Client: What is the target, and where does the binder sit?

Consultant: It is a Streptomyces carminius protein containing an RNA polymerase sigma-70 region 4 domain. The binder, an antibody Fv, covers a largely helical, arginine-rich surface with a short loop. All structures and binding effects here, however plausible, are predictions rather than measurements.

Client: The target sequence is: MPAAYAAFCAPRRDVYTRYVAVRLGCRQLGEELAQAALGDLAMVWSEALQSASPAALAWNLLRSRIAARSSCSRGKGLHRVLPADQADALTLRYRVGVPLGQAADLLGISDREMAALVRTALRGLTDPACIS

The starting Fv, numbered sequentially along each chain, is: VH: EVKLHQSGAELVNPGASVKISCKAPGYTSIIFAMEWVKQRPGHGLEWIGEIAMSSGFANYNEKFKDKATFTADTSSNTAYMQLSSLTSDDSAVYYCAKTNVLYWGQGTTVTVSS VL: DIELTQSPSSMYASLGERVTITCKASQDIDLLLNWFQQKPGKSPKTLIYHADDLADGVPSRFSGSGSGQDYSLIISSLEFEDMGIYYCLQFFQEPNTFGGGTKLELK

Predicted complex (target, then binder):
């Protein structure tokens, strides 16, 4: 229980911080919201272990913390012009700068699903309707 | 027409270091990664790695992690690759390319003298 | 590392001929594959991205197809300007890797 939770959180704390920092432009919020989301996960750890993907559940807790802190979080940058999953994929891959496999693990999806998100998102950004 | 501009050719001594620049024009893309590629006759094209311009975070091909170091200056849209401890095997043309190798720079020839 | 095997390594073709160049990956790469052309003394130029999307400014005689491990670049009617070396690149799994190249020469 505490060991499994700690092992899950250890590799995620830094990258969650970096994701929030990139998305909100503030490292201190990154640290605060990453810790808060992992704290939320501790409260539901048993349910997370029985879920289809503890990583996906944890990621959704992080999204909830971002949404609660900022009324405009989904309306900024990539999240203004792309569906949330696609915006997260591009943010992790190209703004935070993590490899595709690590980004897939963070989102709790397969590498194939991540590849599809990245491919679709990049096509969406080159669409004149999305650019103008 | 290619919009990425790389620094000029380098002739360097073994054991030295060299720093290659790659400048992109002003562009409002929300995502911006700079890729680096090595080309030698008989060895084809090799991906060295990439750097996310907004965060400065770099991902290296393991083969090059002790050879190449990437940095970025977002205010000038310029990426840099430093090659260290140069040997004759490092003599090559080095390219930069924008996100997923969509646009290529003109190349920078590095020649390591013997 | 994902290995990309291009075939043929070189070929001769006549003007107007349909040319097919293949790129086989050592595992599924789920359409994350680009094609490039390099003419002598020049930097590579992107032709096809995401297996089948034609890059801006590239003539419509070029097309890409494939899925899984097997991908093809097709030139429907060869023109003089199409001579050069063609490469594939996968970016599904790091390190990104290139195929060995296919040299296309006029017969």
């Amino acid at each position: 229980m505490p060991a499994a939770y700690a092992a899950f959180c250890a590799p995620r704390r830094d990258v969650y911080t970096r994701y929030v920092a990139v998305r909100l432009g503030c490292r201190q919020l990154g640290e605060e919201l990453a810790q808060a989301a992992l704290g939320d996960l501790a409260m539901v750890w048993s349910e997370a272990l029985q879920s289809a993907s503890p990583a996906a559940l944890a990621w959704n807790l992080l999204r909830s913390r971002i949404a609660a802190r900022s009324s405009c979080s989904r309306g900024k940058g990539l999240h203004r012009v792309l569906p949330a999953d696609q915006a997260d994929a591009l943010t992790l891959r190209y703004r935070v700068g993590v490899p595709l496999g690590q980004a897939a693990d963070l989102l709790g999806i397969s590498d194939r699903e991540m590849a599809a998100l990245v491919r679709t998102a990049l096509r969406g950004l080159t669409d004149p309707a999305c650019i103008s | 027409e290619v919009k990425l501009h790389q620094s000029g050719a380098e002739l360097v001594n073994p054991g030295a270091s060299v720093k290659i620049s790659c400048k992109a024009p002003g562009y409002t893309s929300i995502i911006f990664a700079m890729e680096w590629v090595k080309q030698r006759p008989g060895h084809g094209l090799e991906w060295i790695g990439e750097i996310a311009m907004s965060s400065g975070f770099a991902n290296y091909n393991e083969k090059f992690k002790d050879k190449a170091t990437f940095t970025a200056d977002t205010s000038s849209n310029t990426a840099y690759m430093q090659l260290s401890s140069l040997t004759s095997d490092d003599s090559a043309v080095y390219y930069c390319a924008k996100t997923n190798v969509l646009y290529w720079g003109q190349g920078t020839t590095v020649t390591v003298s013997s | 590392d994902i290995e990309l095997t291009q075939s043929p390594s070189s070929m001769y073709a006549s003007l107007g001929e349909r040319v097919t160049i293949t790129c086989k990956a050592s595992q599924d790469i789920d359409l994350l594959l680009n094609w490039f052309q390099q003419k002598p003394g020049k930097s590579p130029k992107t032709l096809i991205y995401h297996a089948d999307d034609l890059a801006d400014g590239v003539p419509s005689r070029f097309s890409g197809s494939g899925s899984g491990q097997d991908y093809s670049l097709i030139i429907s009617s060869l023109e003089f300007e199409d001579m050069g070396i063609y490469y594939c690149l996968q970016f599904f799994q790091e390190p990104n890797t290139f195929g060995g190249g296919t040299k296309l020469e006029l017969k």

Heavy-chain S54 grazes target R95, and light-chain D52 forms a salt bridge with target R123. Is S54W with D52T predicted to strengthen binding?

Consultant: No, predicted binding gets much weaker, and the variant has no reliable placement. Tryptophan may be too bulky, or the lost charge may matter.

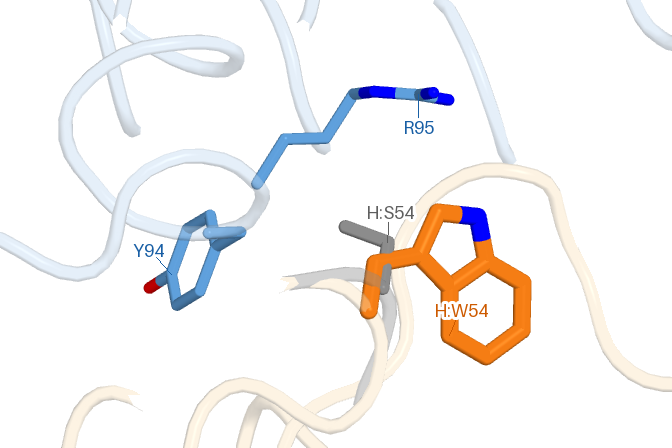
Heavy-chain S54W near target Y94 and R95, with the old side chain gray, the new orange and target residues blue. Here and below, any dashes link polar atoms that lie close in one sampled model; the description keeps to bonds found in a majority of the models.

Client: Heavy-chain F57 rests on target G97, and light-chain L31 on target R119. Up, down or flat: predicted binding after F57K and L31D?

Consultant: Down sharply, with no trustworthy pose. Lysine might be repelled by nearby target R18, but either substitution could be responsible.

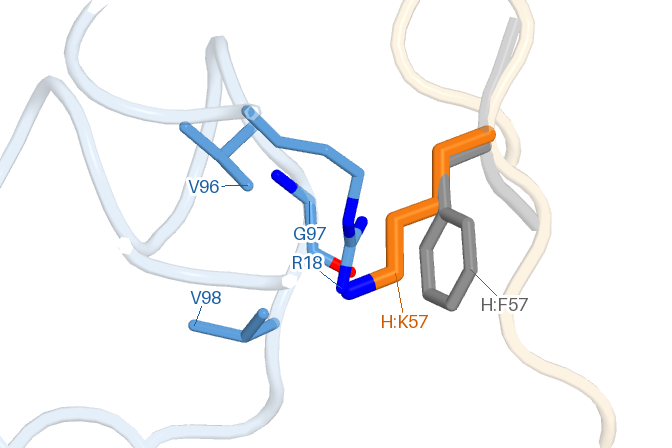
Heavy-chain F57K, overlaid on the parent's pose, near target R18, V96 and G97.

Client: Light-chain D30 pairs with target R112, and light-chain H50 lies against target R119 and L122. Would the D30Y, H50F variant be predicted to bind weaker or stronger than the parent sequence?

Consultant: Stronger, most likely, so it becomes the parent sequence. Y30 covers target R112 and A115. F50 adds contact with target R123 and a backbone hydrogen bond to R119, which light-chain D52 now pairs with. Broader packing may outweigh the lost R112 salt bridge.

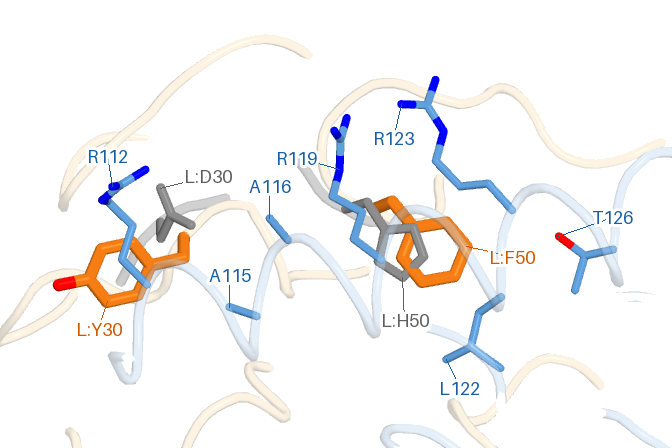
Light-chain H50F and D30Y with target R112, A115, R119, L122 and R123.

Client: Heavy-chain A33 just reaches target Y94, and heavy-chain F57 still rests on target G97. Do A33Q and F57N strengthen the modelled hold?

Consultant: Yes, predicted binding strengthens, and both carry forward. Q33 lies against target Y94 and hydrogen-bonds to the R93 backbone, while N57 bonds to the G97 backbone. Amide side chains seem to suit this exposed main chain.

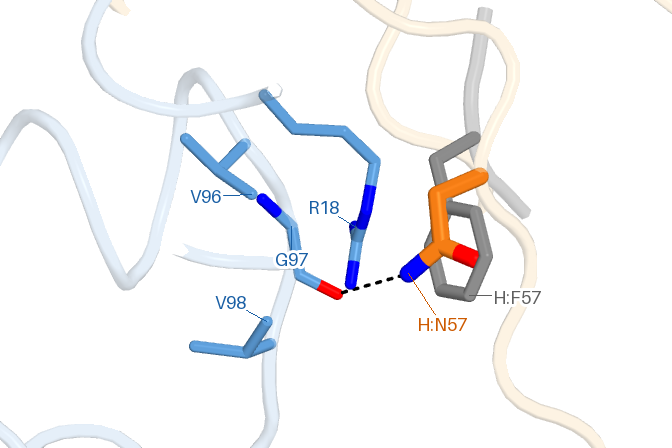
Heavy-chain F57N beside target R18, V96, G97 and V98.

Client: Heavy-chain N59 bonds to the target G97 backbone and touches P99; heavy-chain L102 has no lasting contact. Which way does predicted binding go after N59S and L102Q?

Consultant: Far down. S59 only brushes target G97, and heavy-chain I30 and I31 lose contact with target R95 and L78, respectively. Serine is probably too short, though Q102, still off the target, could disturb its own loop.

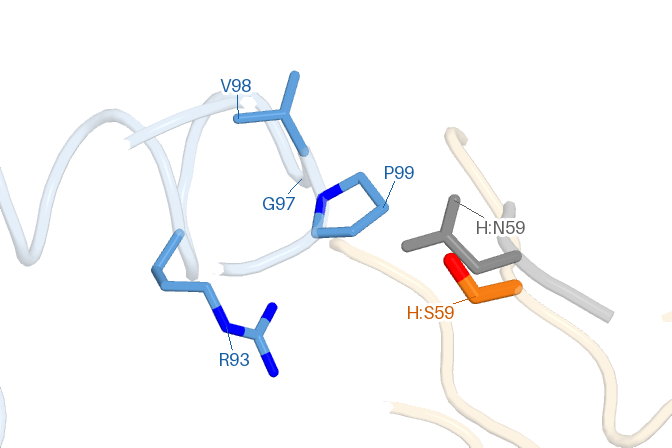
Heavy-chain N59S near target R93, G97 and P99.

Client: Heavy-chain S55 bonds to the backbone of target R95 and V96, and light-chain D52 pairs with target R119. Would S55N with D52N be expected to bind weaker or stronger?

Consultant: Much weaker, most likely, with no dependable pose. Asparagine may not fit the serine's niche, and at light-chain 52 it removes a charge facing arginine.

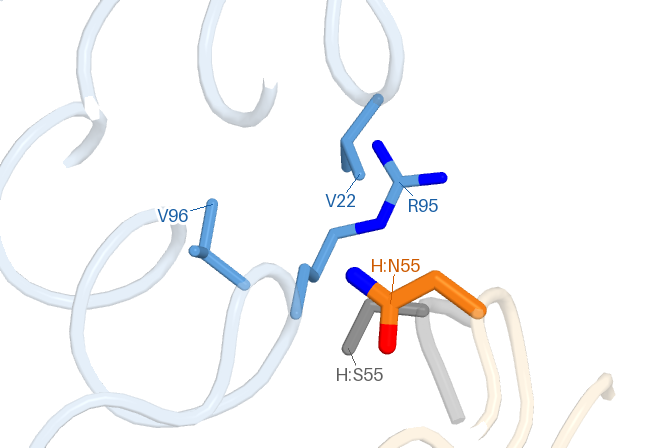
Heavy-chain S55N, overlaid on the parent's pose, near target V22, R95 and V96.

Client: Heavy-chain N59 holds the target G97 backbone, and light-chain F91 skims target Y94. Do N59D and F91W improve predicted binding?

Consultant: No, it is predicted to weaken greatly, and no convincing complex emerges. Aspartate cannot donate a hydrogen bond to a backbone carbonyl, and tryptophan may crowd the interface; either could explain it.

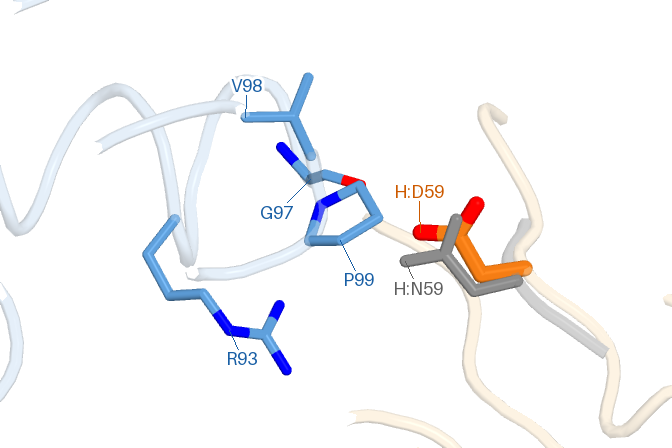
Heavy-chain N59D, overlaid on the parent's pose, near target R93, G97 and P99.

Client: Light-chain L31 leans on target R119, and light-chain F50 on target R119, L122 and R123. Up, down or flat in the predictions after L31G and F50H?

Consultant: Up, giving a new parent sequence. G31 hardly touches target R119, while the restored H50 keeps the backbone bond to R119 and contact with L122. Packing shrinks, so the contacts don't explain the gain.

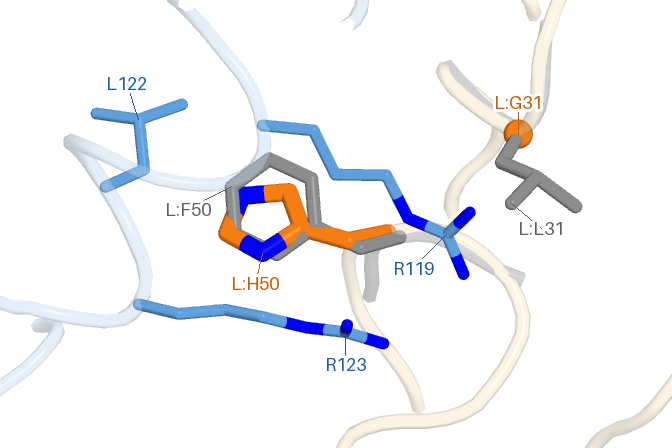
Light-chain F50H and L31G with target R119, L122 and R123.

Client: Heavy-chain S55 bonds to the target R95 and V96 backbone; light-chain framework Y49 makes no steady contact. Is the S55T, Y49D variant predicted to be weaker or stronger?

Consultant: Far weaker, most likely. T55 meets target V22 and keeps the R95 bond but not the V96 one. Heavy-chain Q33 and N57 lose their bonds to target R93 and G97, with N57 switching to V96. The added methyl may displace the loop, or D49, still off the target, may unsettle the framework.

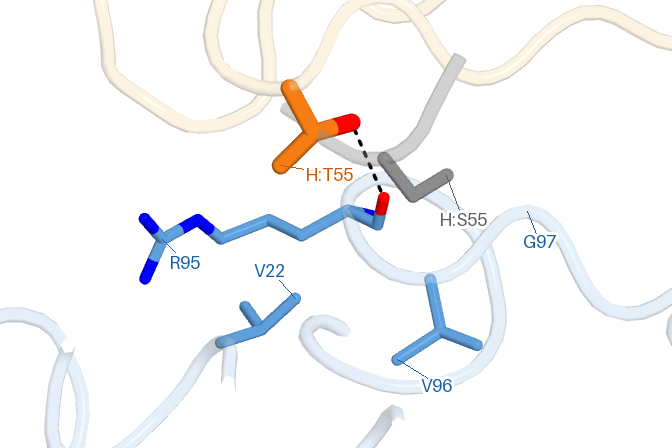
Heavy-chain S55T among target V22, R95, V96 and G97.

Client: Does heavy-chain S55T, at that same backbone site, strengthen predicted binding alongside Y30W, where light-chain Y30 covers target R112 and A115?

Consultant: No, modelled binding gets weaker. W30 touches the same residues, while T55 bonds to target V96 but not R95. In neither variant does threonine reproduce serine's bonding, a plausible cost.

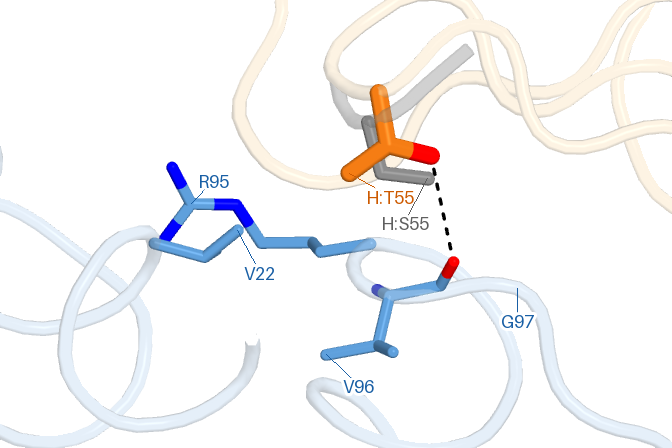
Heavy-chain S55T beside target R95, V96 and G97.

Client: Heavy-chain S54 now sits against target R95, and light-chain D53 forms a salt bridge with target R123. Where does predicted binding go after S54A and D53E?

Consultant: It stays flat, so neither is kept. A54 retains its contact, while E53 only skims target R123 and T126. A new hydrogen bond from heavy-chain Q33 to target R93 may offset the lost bridge.

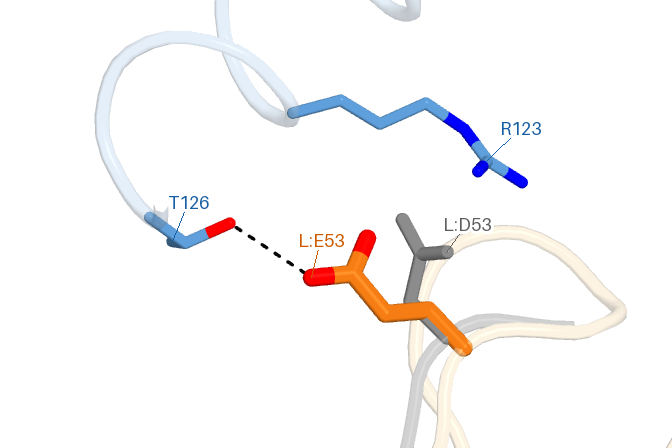
Light-chain D53E near target R123 and T126.

Client: Heavy-chain N57 bonds to the target G97 backbone; light-chain H50 bonds to target R119 and touches L122. Would N57E with H50D be predicted weaker or stronger?

Consultant: Weaker, most likely. E57 trades its backbone bond for a salt bridge with target R18. D50 keeps the R119 bond but leaves L122, and light-chain D53 loses its bridge to target R123. Perhaps another acid overcrowds this already acidic light-chain loop.

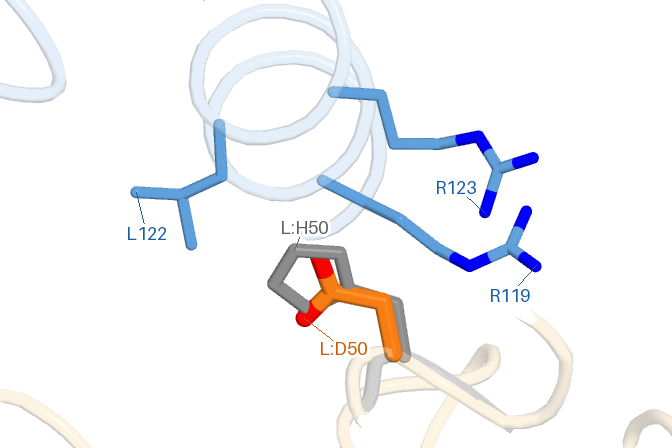
Light-chain H50D with target R119, L122 and R123.

Client: Heavy-chain S54 touches target R95, and light-chain E94 pairs with target R93 and rests on P99. Do S54A and E94L strengthen the computed hold?

Consultant: Yes, predicted binding strengthens, and both join the parent sequence. A54 stays on target R95, and L94 on P99 without the salt bridge. Leucine may suit proline's nonpolar ring, especially as heavy-chain E50 already pairs with R93, though neither substitution appears alone.

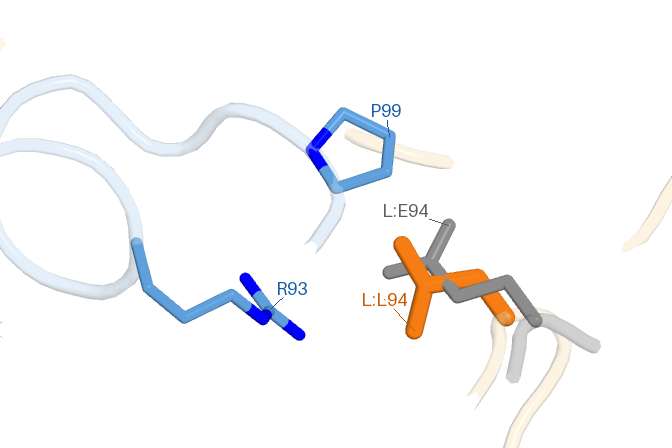
Light-chain E94L beside target R93 and P99.

Client: Light-chain G31 scarcely meets target R119, and light-chain D53 pairs with target R123. Up, down or flat for predicted binding after G31E and D53E?

Consultant: Flat, so the parent sequence stands. This time E53 keeps the bridge. E31 pairs with target R119, but light-chain D52 and H50 lose their bonds to it while light-chain Y30 gains one. The arginine seems merely to change partners.

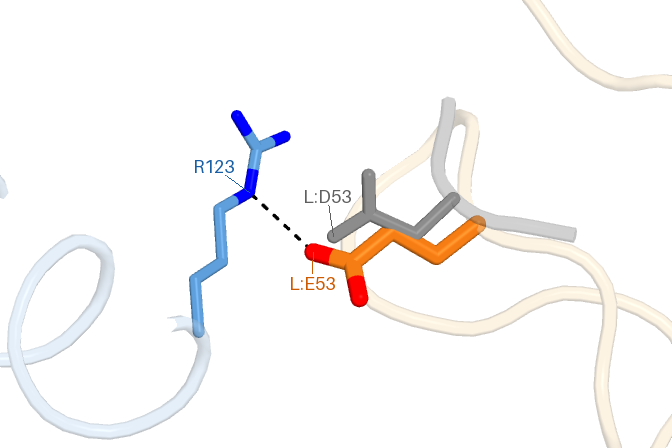
Light-chain D53E beside target R123.

Client: Heavy-chain F32 grazes target Y94, and light-chain I29 has no stable contact. Would F32N with I29V be expected to bind weaker or stronger?

Consultant: Probably neither; predicted binding is roughly equal, and neither is kept. N32 and V29 make no steady contact. Heavy-chain Q33 loses its bond to target R93 while heavy-chain A52 gains contact with R95, perhaps balancing out.

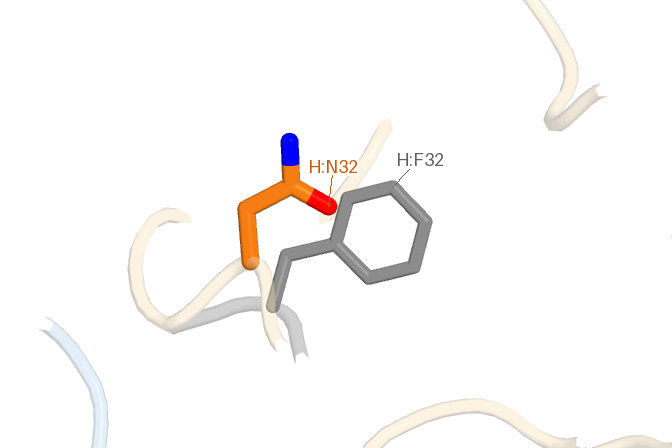
Heavy-chain F32N, with no target residue close enough to be drawn.

Client: Which design comes out best overall?

Consultant: The one with heavy-chain A33Q, S54A and F57N and light-chain D30Y, L31G and E94L. It is predicted to bind far better than the start, with a confidently modelled interface.

Its sequence is: VH: EVKLHQSGAELVNPGASVKISCKAPGYTSIIFQMEWVKQRPGHGLEWIGEIAMASGNANYNEKFKDKATFTADTSSNTAYMQLSSLTSDDSAVYYCAKTNVLYWGQGTTVTVSS VL: DIELTQSPSSMYASLGERVTITCKASQDIYGLLNWFQQKPGKSPKTLIYHADDLADGVPSRFSGSGSGQDYSLIISSLEFEDMGIYYCLQFFQLPNTFGGGTKLELK

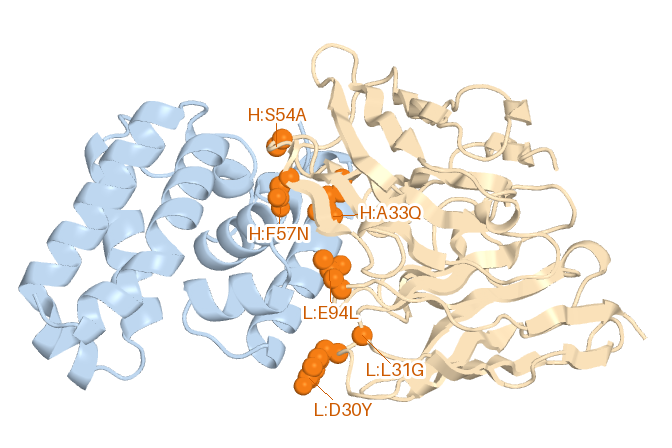
The final complex, target pale blue and binder pale orange, with side chains that differ from the start as orange spheres.

Client: What does this target want from a binder?

Consultant: The predictions favor neutral hydrogen-bonding side chains along the target's R93 to G97 backbone: heavy-chain Q33, S55, N57 and N59, with a small residue at 54. Heavy-chain I30 and I31 supply nonpolar contact around target L78, heavy-chain T99 and N100 engage target Y94, and heavy-chain E50 pairs with target R93.

On the light chain, they favor aromatic Y30 and F92 around target A115, L32 and H50 against target R119, leucine at 94 against target P99, and acidic D52 and D53 facing target R119 and R123.

They discourage replacing heavy-chain S55 or N59, placing bulk at heavy-chain 54 or charge at 57, and neutralizing light-chain D52, though each warning rests on paired substitutions. Despite the target's many arginines, no variant that adds an acid improves predicted binding.